# Fitting a Minibinder to the Surface of RecR

The surface in question on recombination protein RecR, a bacterial DNA repair protein, has two neighbouring parts: a stretch of loops and short helical turns, and a longer helix carrying tyrosines and glutamates.

The target sequence: MRDLLDVKRDPATLCVVEAPVDVMAIEQSASFRGHYYVLMGHLSPIDGIGPEQLGLDALCERFDAGEINEVILATNPTVEGEATAYYISERARSAEITVSRIAHGVPLGGELEYTDANTLAHALSGRTVMRE

The starting minibinder, 66 residues long: QSYSRYEKIEEYFSRGIDYTEFKLELVRKKSDDDDDDDDGEDEERRLRNMYDMYKAMYKEVKRALQ

Here is the predicted structure of the unmutated complex.
């Protein structure tokens, strides 16, 4: 039996997702106890969505403040999600933050919302540090 | 780590460069033809920022692939 208490969440571990429904998907797995950052999208040249539209300047200020030790990039396993994760990883690494990308097991082209909790838990558990 | 993933995002950033460059040209042409530019300067600035971001990311991914 587990109690979920606010004081037990680790503010130094940040999980970055594309949409609020992805938070619910990860919470269903009961595998993650850090904080979330919700992008509300991904980089898209066609849609005119750049880093400012995703709030990444504010996120990078948090990186520079030195209170985050790990960033888990849980954007969707699409080319858009991978490109967005790469951008964030470069900014986080310049602040000496450990950066991880969620592991395989989420279907290609899939969204976290439609991934069952067991699959998602395995993907988070198998996350890998992104290389420079 | 798979170079295939890095190659795909390299291509994605390269397309981002091309697309923002094309959109910049359209915005600049519209500004030349029409005195109604109050939103065009903001759009041009935004597109330039995106262009610069995609160029920087492209260079970084290319370096990582070397």
């Amino acid at each position: 039996m587990r109690d979920l208490l606010d004081v037990k969440r680790d503010p130094a571990t940040l999980c970055v997702v594309e949409a609020p429904v992805d938070v619910m998907a990860i919470e269903q797995s009961a595998s993650f106890r850090g904080h979330y950052y919700v992008l509300m999208g991904h980089l898209s040249p066609i849609d005119g969505i750049g880093p400012e539209q995703l709030g990444l300047d504010a996120l990078c200020e948090r990186f520079d403040a030195g209170e985050i030790n790990e960033v888990i990039l849980a954007t969707n396993p699409t080319v858009e999600g991978e490109a967005t994760a790469y951008y964030i990883s470069e900014r986080a690494r310049s602040a000496e933050i450990t950066v991880s990308r969620i592991a395989h097991g989420v279907p290609l082209g899939g969204e976290l919302e439609y991934t069952d909790a067991n699959t998602l838990a395995h993907a988070l558990s198998g996350r890998t540090v992104m290389r420079e | 780590q798979s170079y295939s993933r890095y190659e795909k995002i390299e291509e994605y950033f390269s397309r981002g460069i091309d697309y923002t460059e094309f959109k910049l040209e359209l915005v600049r042409k519209k500004s030349d033809d029409d005195d109604d530019d109050d939103d065009g300067e903001d759009e041009e600035r935004r597109l330039r920022n995106m262009y610069d971001m995609y160029k920087a990311m492209y260079k970084e991914v290319k370096r990582a692939l070397q």

All structures and binding outcomes here are computed, not measured in a laboratory. Each step mutates the parent sequence, meaning the best binder so far, and only a predicted improvement replaces it.

## The central patch and its surroundings

Step 1. The starting binder has no reliable pose, so its contacts are unknown. Is the interaction likely to be reinforced by I9L and Y12F in its first helix, with V61M in its second?

Prediction: Yes, likely reinforced, and this becomes the parent sequence. Phe12 nestles among target Leu43, Pro45, Val79, Glu80 and Ala83. Leu9 meets target Glu82 and Ala83, and Met61 meets target Tyr86. Shedding a hydroxyl may suit the largely nonpolar patch around Phe12, though the three mutations share the credit.

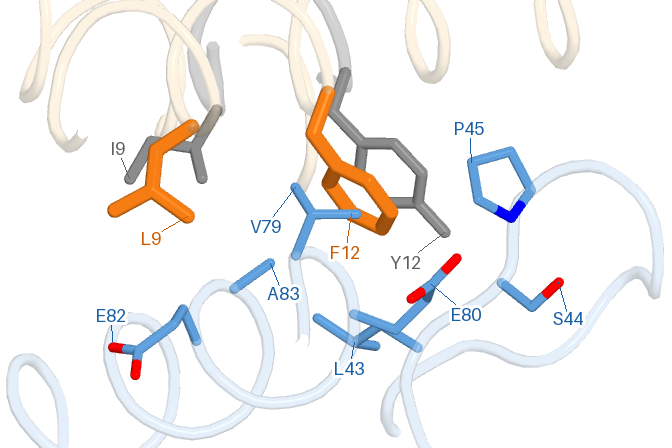
Y12F and I9L, old side chains gray and new ones orange, with target residues including Leu43, Pro45 and Ala83 in blue. Throughout, dashed lines are the polar contacts of just the one model drawn; a bond that most other predictions lack is treated as absent in the text.

Step 2. Binder Tyr19 rests on target Pro45 and Ile46, hydrogen-bonding to the latter's backbone. In the second helix, Arg46 grazes target Glu52 and Gln53, and Met50 covers target Gly48 and Gly50. Do Y19I, R46Q and M50V weaken or strengthen binding?

Prediction: They weaken it greatly, leaving no dependable pose. Shorter side chains may fail to reach the target's loop.

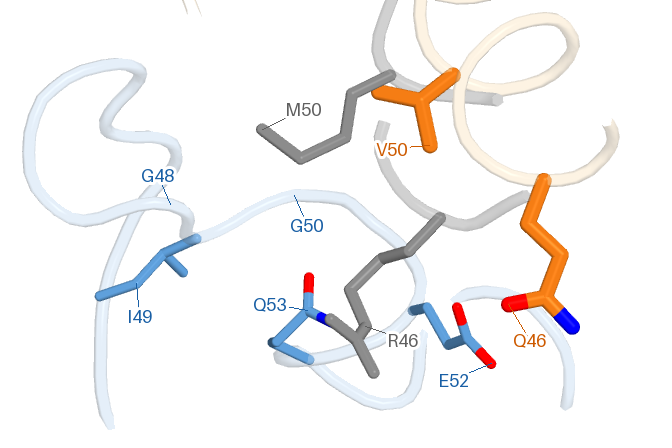
M50V and R46Q on the parent's pose, near target Gly48, Gly50 and Gln53.

Step 3. Binder Glu21 and Tyr58, one in each helix, make no lasting target contact. Does the E21R, Y58A variant lose or gain affinity?

Prediction: It gains modelled affinity, and both mutations are kept. Neither new residue engages the target steadily, so contacts do not explain the gain.

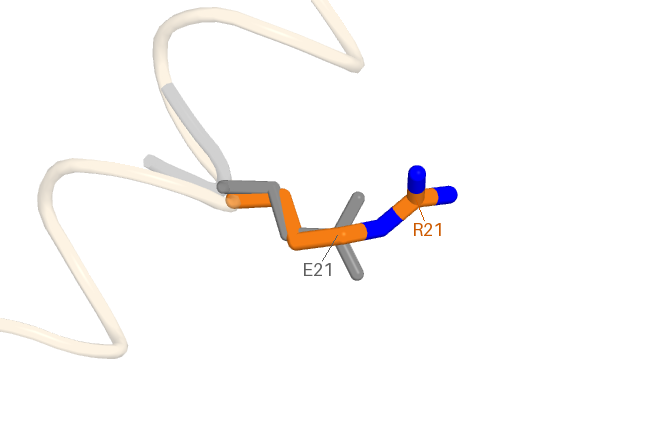
E21R, with no target residue near enough to draw.

Step 4. Binder Phe13 lies against target Ala83 and Tyr86, and Met57 against target Tyr86 and Tyr87. Would skipping F13E with M57I mean missing a better binder?

Prediction: No, expected binding declines sharply, and no clear pose emerges. A charge in nonpolar packing could be responsible, as could the stiffer, branched isoleucine.

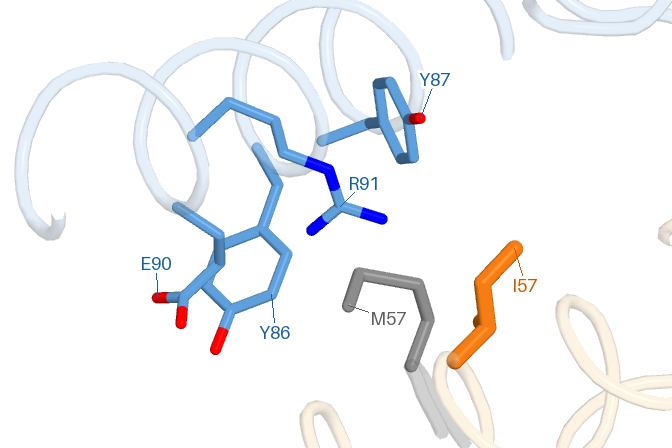
M57I on the parent's pose, beside target Tyr86 and Tyr87.

Step 5. Binder Tyr19 sits on target Pro45, Met50 on the target's loop glycines, and Met61 on target Tyr86. With Y19L, M50Y and M61K, is binding tighter or looser?

Prediction: Much looser, with no trustworthy placement. Three packing residues change at once, so the cause remains open.

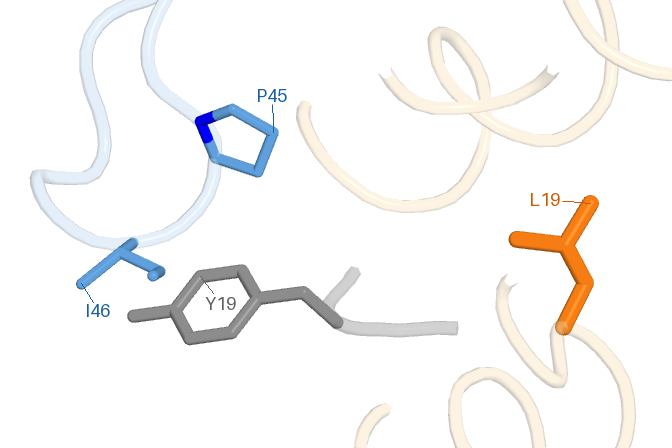
Y19L on the parent's pose, beside target Pro45 and Ile46.

Step 6. Binder Gly16 brushes target Pro45, while Arg46 skims target Gly48, Glu52 and Gln53. How does G16V with R46N compare with the parent sequence?

Prediction: It probably underperforms by a wide margin, and its pose is uncertain. Valine may crowd a close approach that glycine allows, though asparagine could also contribute.

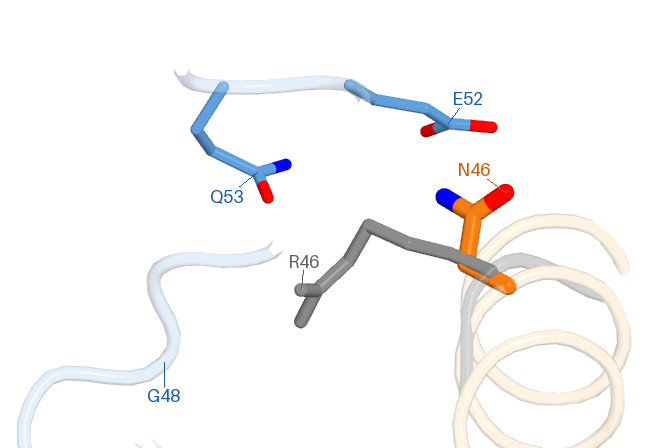
R46N on the parent's pose, near target Gly48, Glu52 and Gln53.

## Along the target's tyrosine-bearing helix

Step 7. Binder Lys8 just reaches target Val79, while Tyr19 and Met61 lean on target Pro45 and Tyr86, respectively. Are K8R, Y19Q and M61P likely to reinforce the interaction?

Prediction: No, it is likely undermined. The replacements keep those contacts, and binder Leu9 adds target Tyr86. The cost may lie in proline disturbing the helix, or in glutamine offering less nonpolar surface.

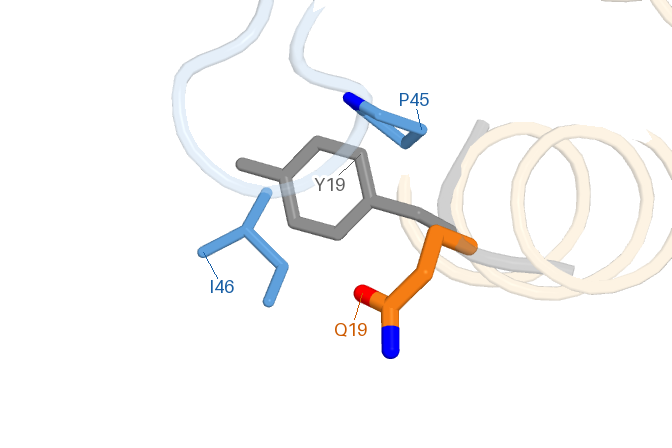
Y19Q near target Pro45 and Ile46, with the parent laid onto the new pose.

Step 8. Binder Ala64, late in the second helix, has no stable target partner. Does A64K weaken or strengthen binding?

Prediction: It strengthens computed binding and is carried forward. Lys64 lies against target Tyr86, while binder Phe13 loses that contact. Lysine's long hydrocarbon stem plausibly reaches a ring that alanine cannot.

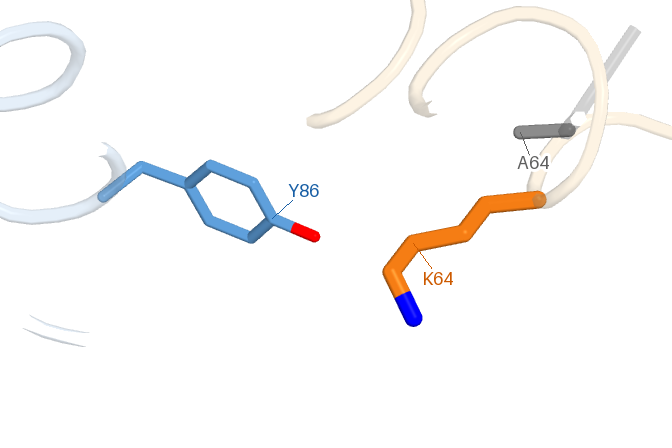
A64K beside target Tyr86.

Step 9. Binder Leu9 contacts target Glu82 and Ala83, Phe12 fills the central patch, and Glu60 touches target Tyr86 near the like-charged target Glu90. Do L9Q, F12L and E60D bring a loss or gain of affinity?

Prediction: A large loss, without a reliable pose. Added polarity and a missing ring probably erode the central packing, while aspartate retains the negative charge.

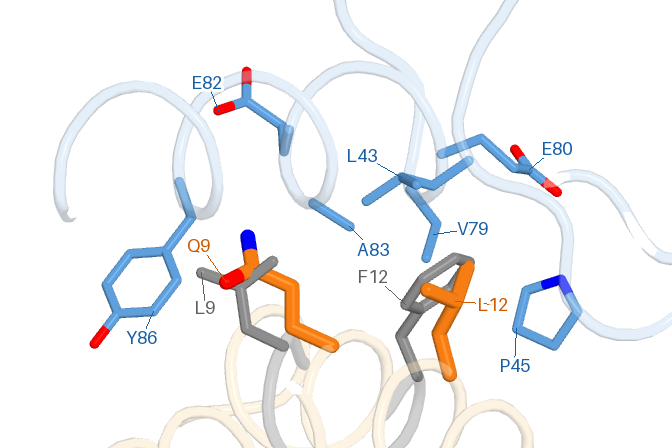
F12L and L9Q among target Leu43, Pro45, Val79, Glu82 and Ala83.

Step 10. Binder Arg5 has no persistent contact, and Glu60 still sits by target Tyr86 and Glu90. Would dropping R5Y with E60I mean missing a better binder?

Prediction: Yes, keep both; expected binding is far better. Tyr5 settles on target Glu82 and Tyr86, Ile60 meets target Glu90, and binder Tyr6 now reaches target Tyr86. Aromatic packing and relief of charge repulsion may both help.

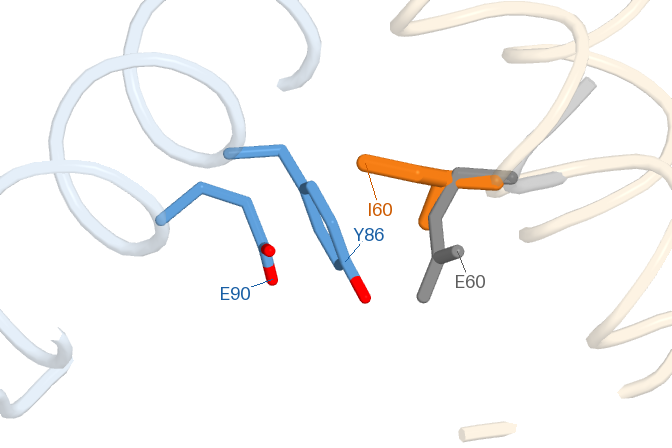
E60I beside target Tyr86 and Glu90.

## Between the target's loop and helix

Step 11. Binder Gln1, in a loop, has no steady partner, and Met50 covers target Gly48 and Gly50. Does the Q1S, M50V variant hold more tightly or more loosely?

Prediction: More loosely. Ser1 stays unengaged, and Val50 only grazes target Gly50 and Pro51, suggesting that valine is too short here.

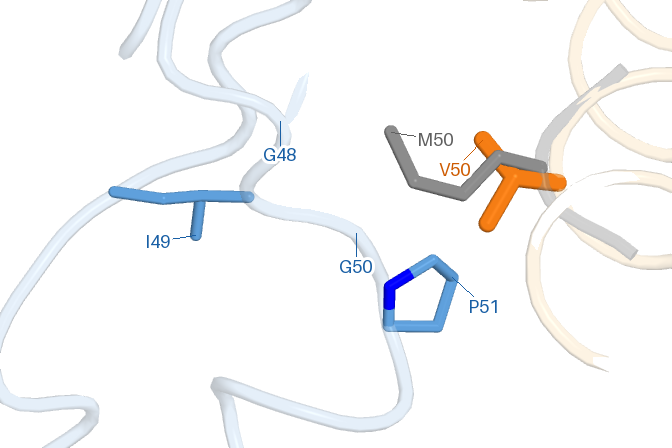
M50V near target Gly48, Gly50 and Pro51.

Step 12. Binder Phe13 rests on target Ala83. How does F13E alone compare with the parent sequence?

Prediction: It probably falls far short. The binder adopts a different pose, with Glu13 just brushing target Pro45. This isolated mutation suggests that a carboxylate cannot replace a ring against the target's nonpolar alanine.

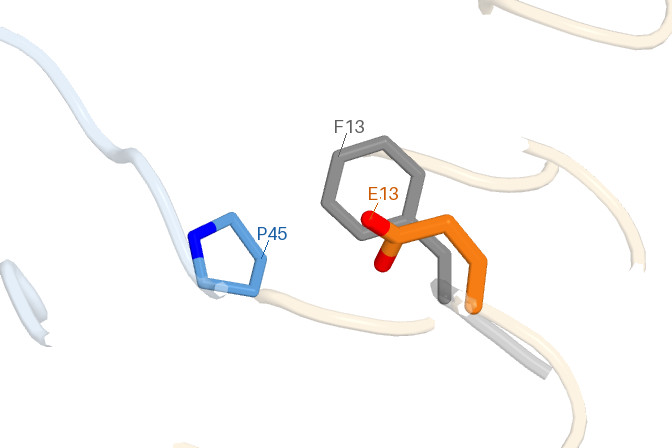
F13E near target Pro45, with the parent laid onto the new pose.

Step 13. Binder Leu9 touches target Glu82, Ala83 and Tyr86, and Met57 spans target Tyr86 and Tyr87. Are L9W and M57Q likely to reinforce the interaction?

Prediction: No, it is likely undermined severely, with no convincing pose. Tryptophan may be too bulky, glutamine too polar, or both.

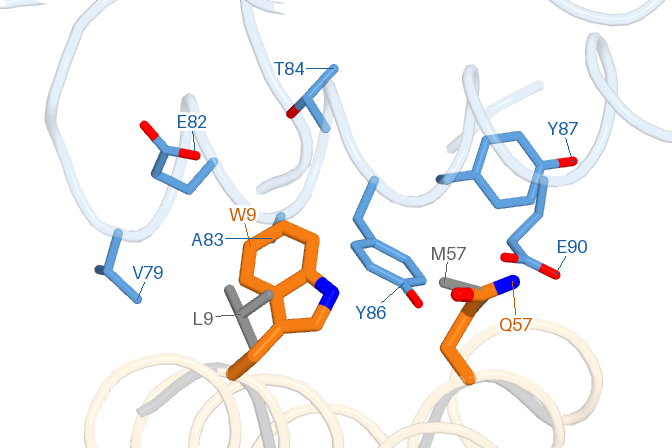
L9W and M57Q on the parent's pose, near target Glu82, Ala83, Tyr86 and Tyr87.

Step 14. Binder Gly16 skims target Pro45, Tyr19 covers target Pro45 and Ile46, and Met53 bridges target Pro51 and Tyr87. Do G16K, Y19F and M53S weaken or strengthen binding?

Prediction: They weaken it greatly. The pose changes: Lys16 and Phe19 lack steady contacts, and Ser53 lands on target Val79. Crowding at the former glycine or loss of methionine's reach could explain the move.

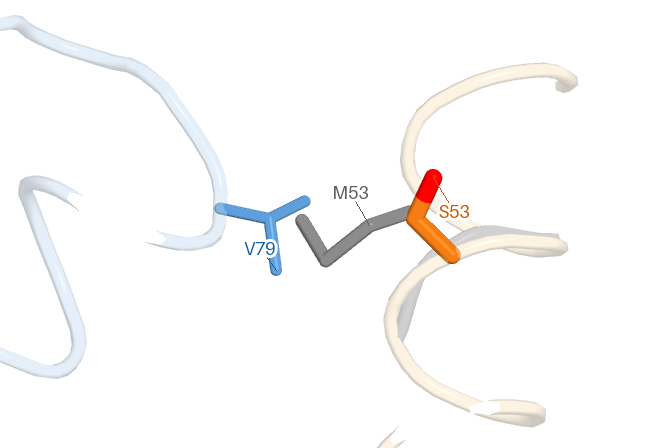
M53S near target Val79, with the parent laid onto the new pose.

## The backbone around the target's glycine loop

Step 15. Binder Tyr19 and Met50 still cover target Pro45, Ile46 and the loop glycines, while Arg46 grazes target Glu52. Does the Y19I, R46Q, M50Q variant lose or gain affinity?

Prediction: It gains modelled affinity and becomes the parent sequence. Ile19 preserves the packing, and both new glutamines hydrogen-bond to target Gln53. Gln50 also rests on target Gly50 and bonds to the backbone of target Gly48, while binder Lys23 gains hydrogen bonds to the backbone of target Pro45 and Ile46. Step 2 paired Y19I and R46Q with valine instead, which points to Gln50's reach and amide, although the parent sequence also differed.

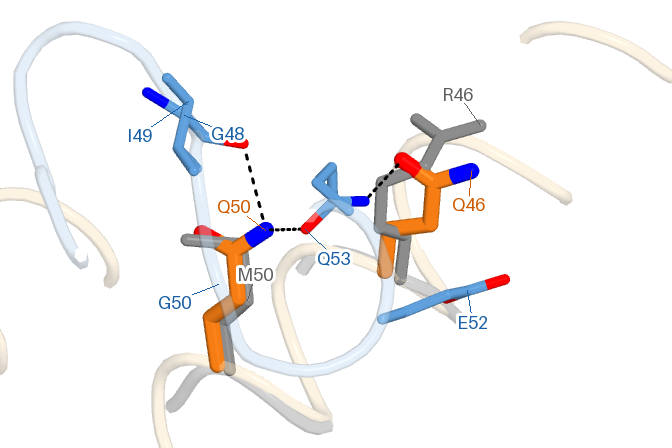
M50Q and R46Q beside target Gly48, Gly50 and Gln53.

Step 16. Binder Lys23 holds those two backbone bonds, and Met61 touches target Tyr86. Would passing over K23R with M61Y mean missing a better binder?

Prediction: No, expected binding declines steeply. Arg23 keeps only the bond to target Ile46, Tyr61 stays on target Tyr86, and binder Met57 adds target Glu90. The lost bond or the bulkier ring may matter, but neither is tested alone.

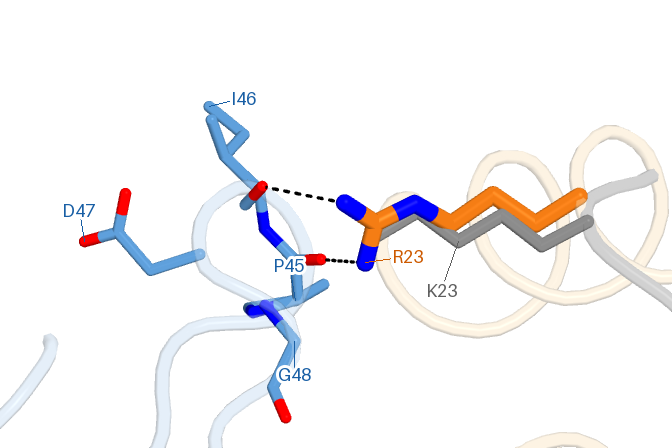
K23R beside target Pro45, Ile46, Asp47 and Gly48.

## The whole interface

The best design comes from step 15 and is predicted to bind far better than the start: QSYSYYEKLEEFFSRGIDITRFKLELVRKKSDDDDDDDDGEDEERQLRNQYDMYKAMAKIMKRKLQ

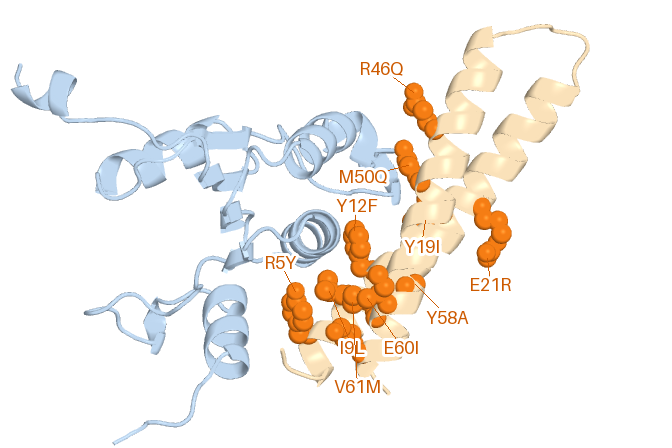
The final complex, target pale blue and binder pale orange, with side chains that differ from the start as orange spheres.

The predictions favor a nonpolar centre, with binder Leu9, Phe12 and Phe13 around target Ala83, and Met53 bridging target Leu43, Pro51 and Tyr87. They favor aromatic or flexible nonpolar side chains around target Tyr86, here binder Tyr5, Tyr6, Met57 and Met61, and uncharged Ile60 beside target Glu90. Binder Lys64 helps when introduced, though it is not among the final contacts.

Toward the target's loop, they favor packing by binder Ile19 and Tyr54, hydrogen bonds from binder Lys23, Gln46 and Gln50, and a salt bridge from binder Arg45 to target Glu52.

The clearest thing to avoid is glutamate at binder position 13. Combined mutations also caution against valine at 50, larger residues at 16, proline in the second helix, and replacing binder Leu9, Phe12, Lys23 or the methionines at 53, 57 and 61.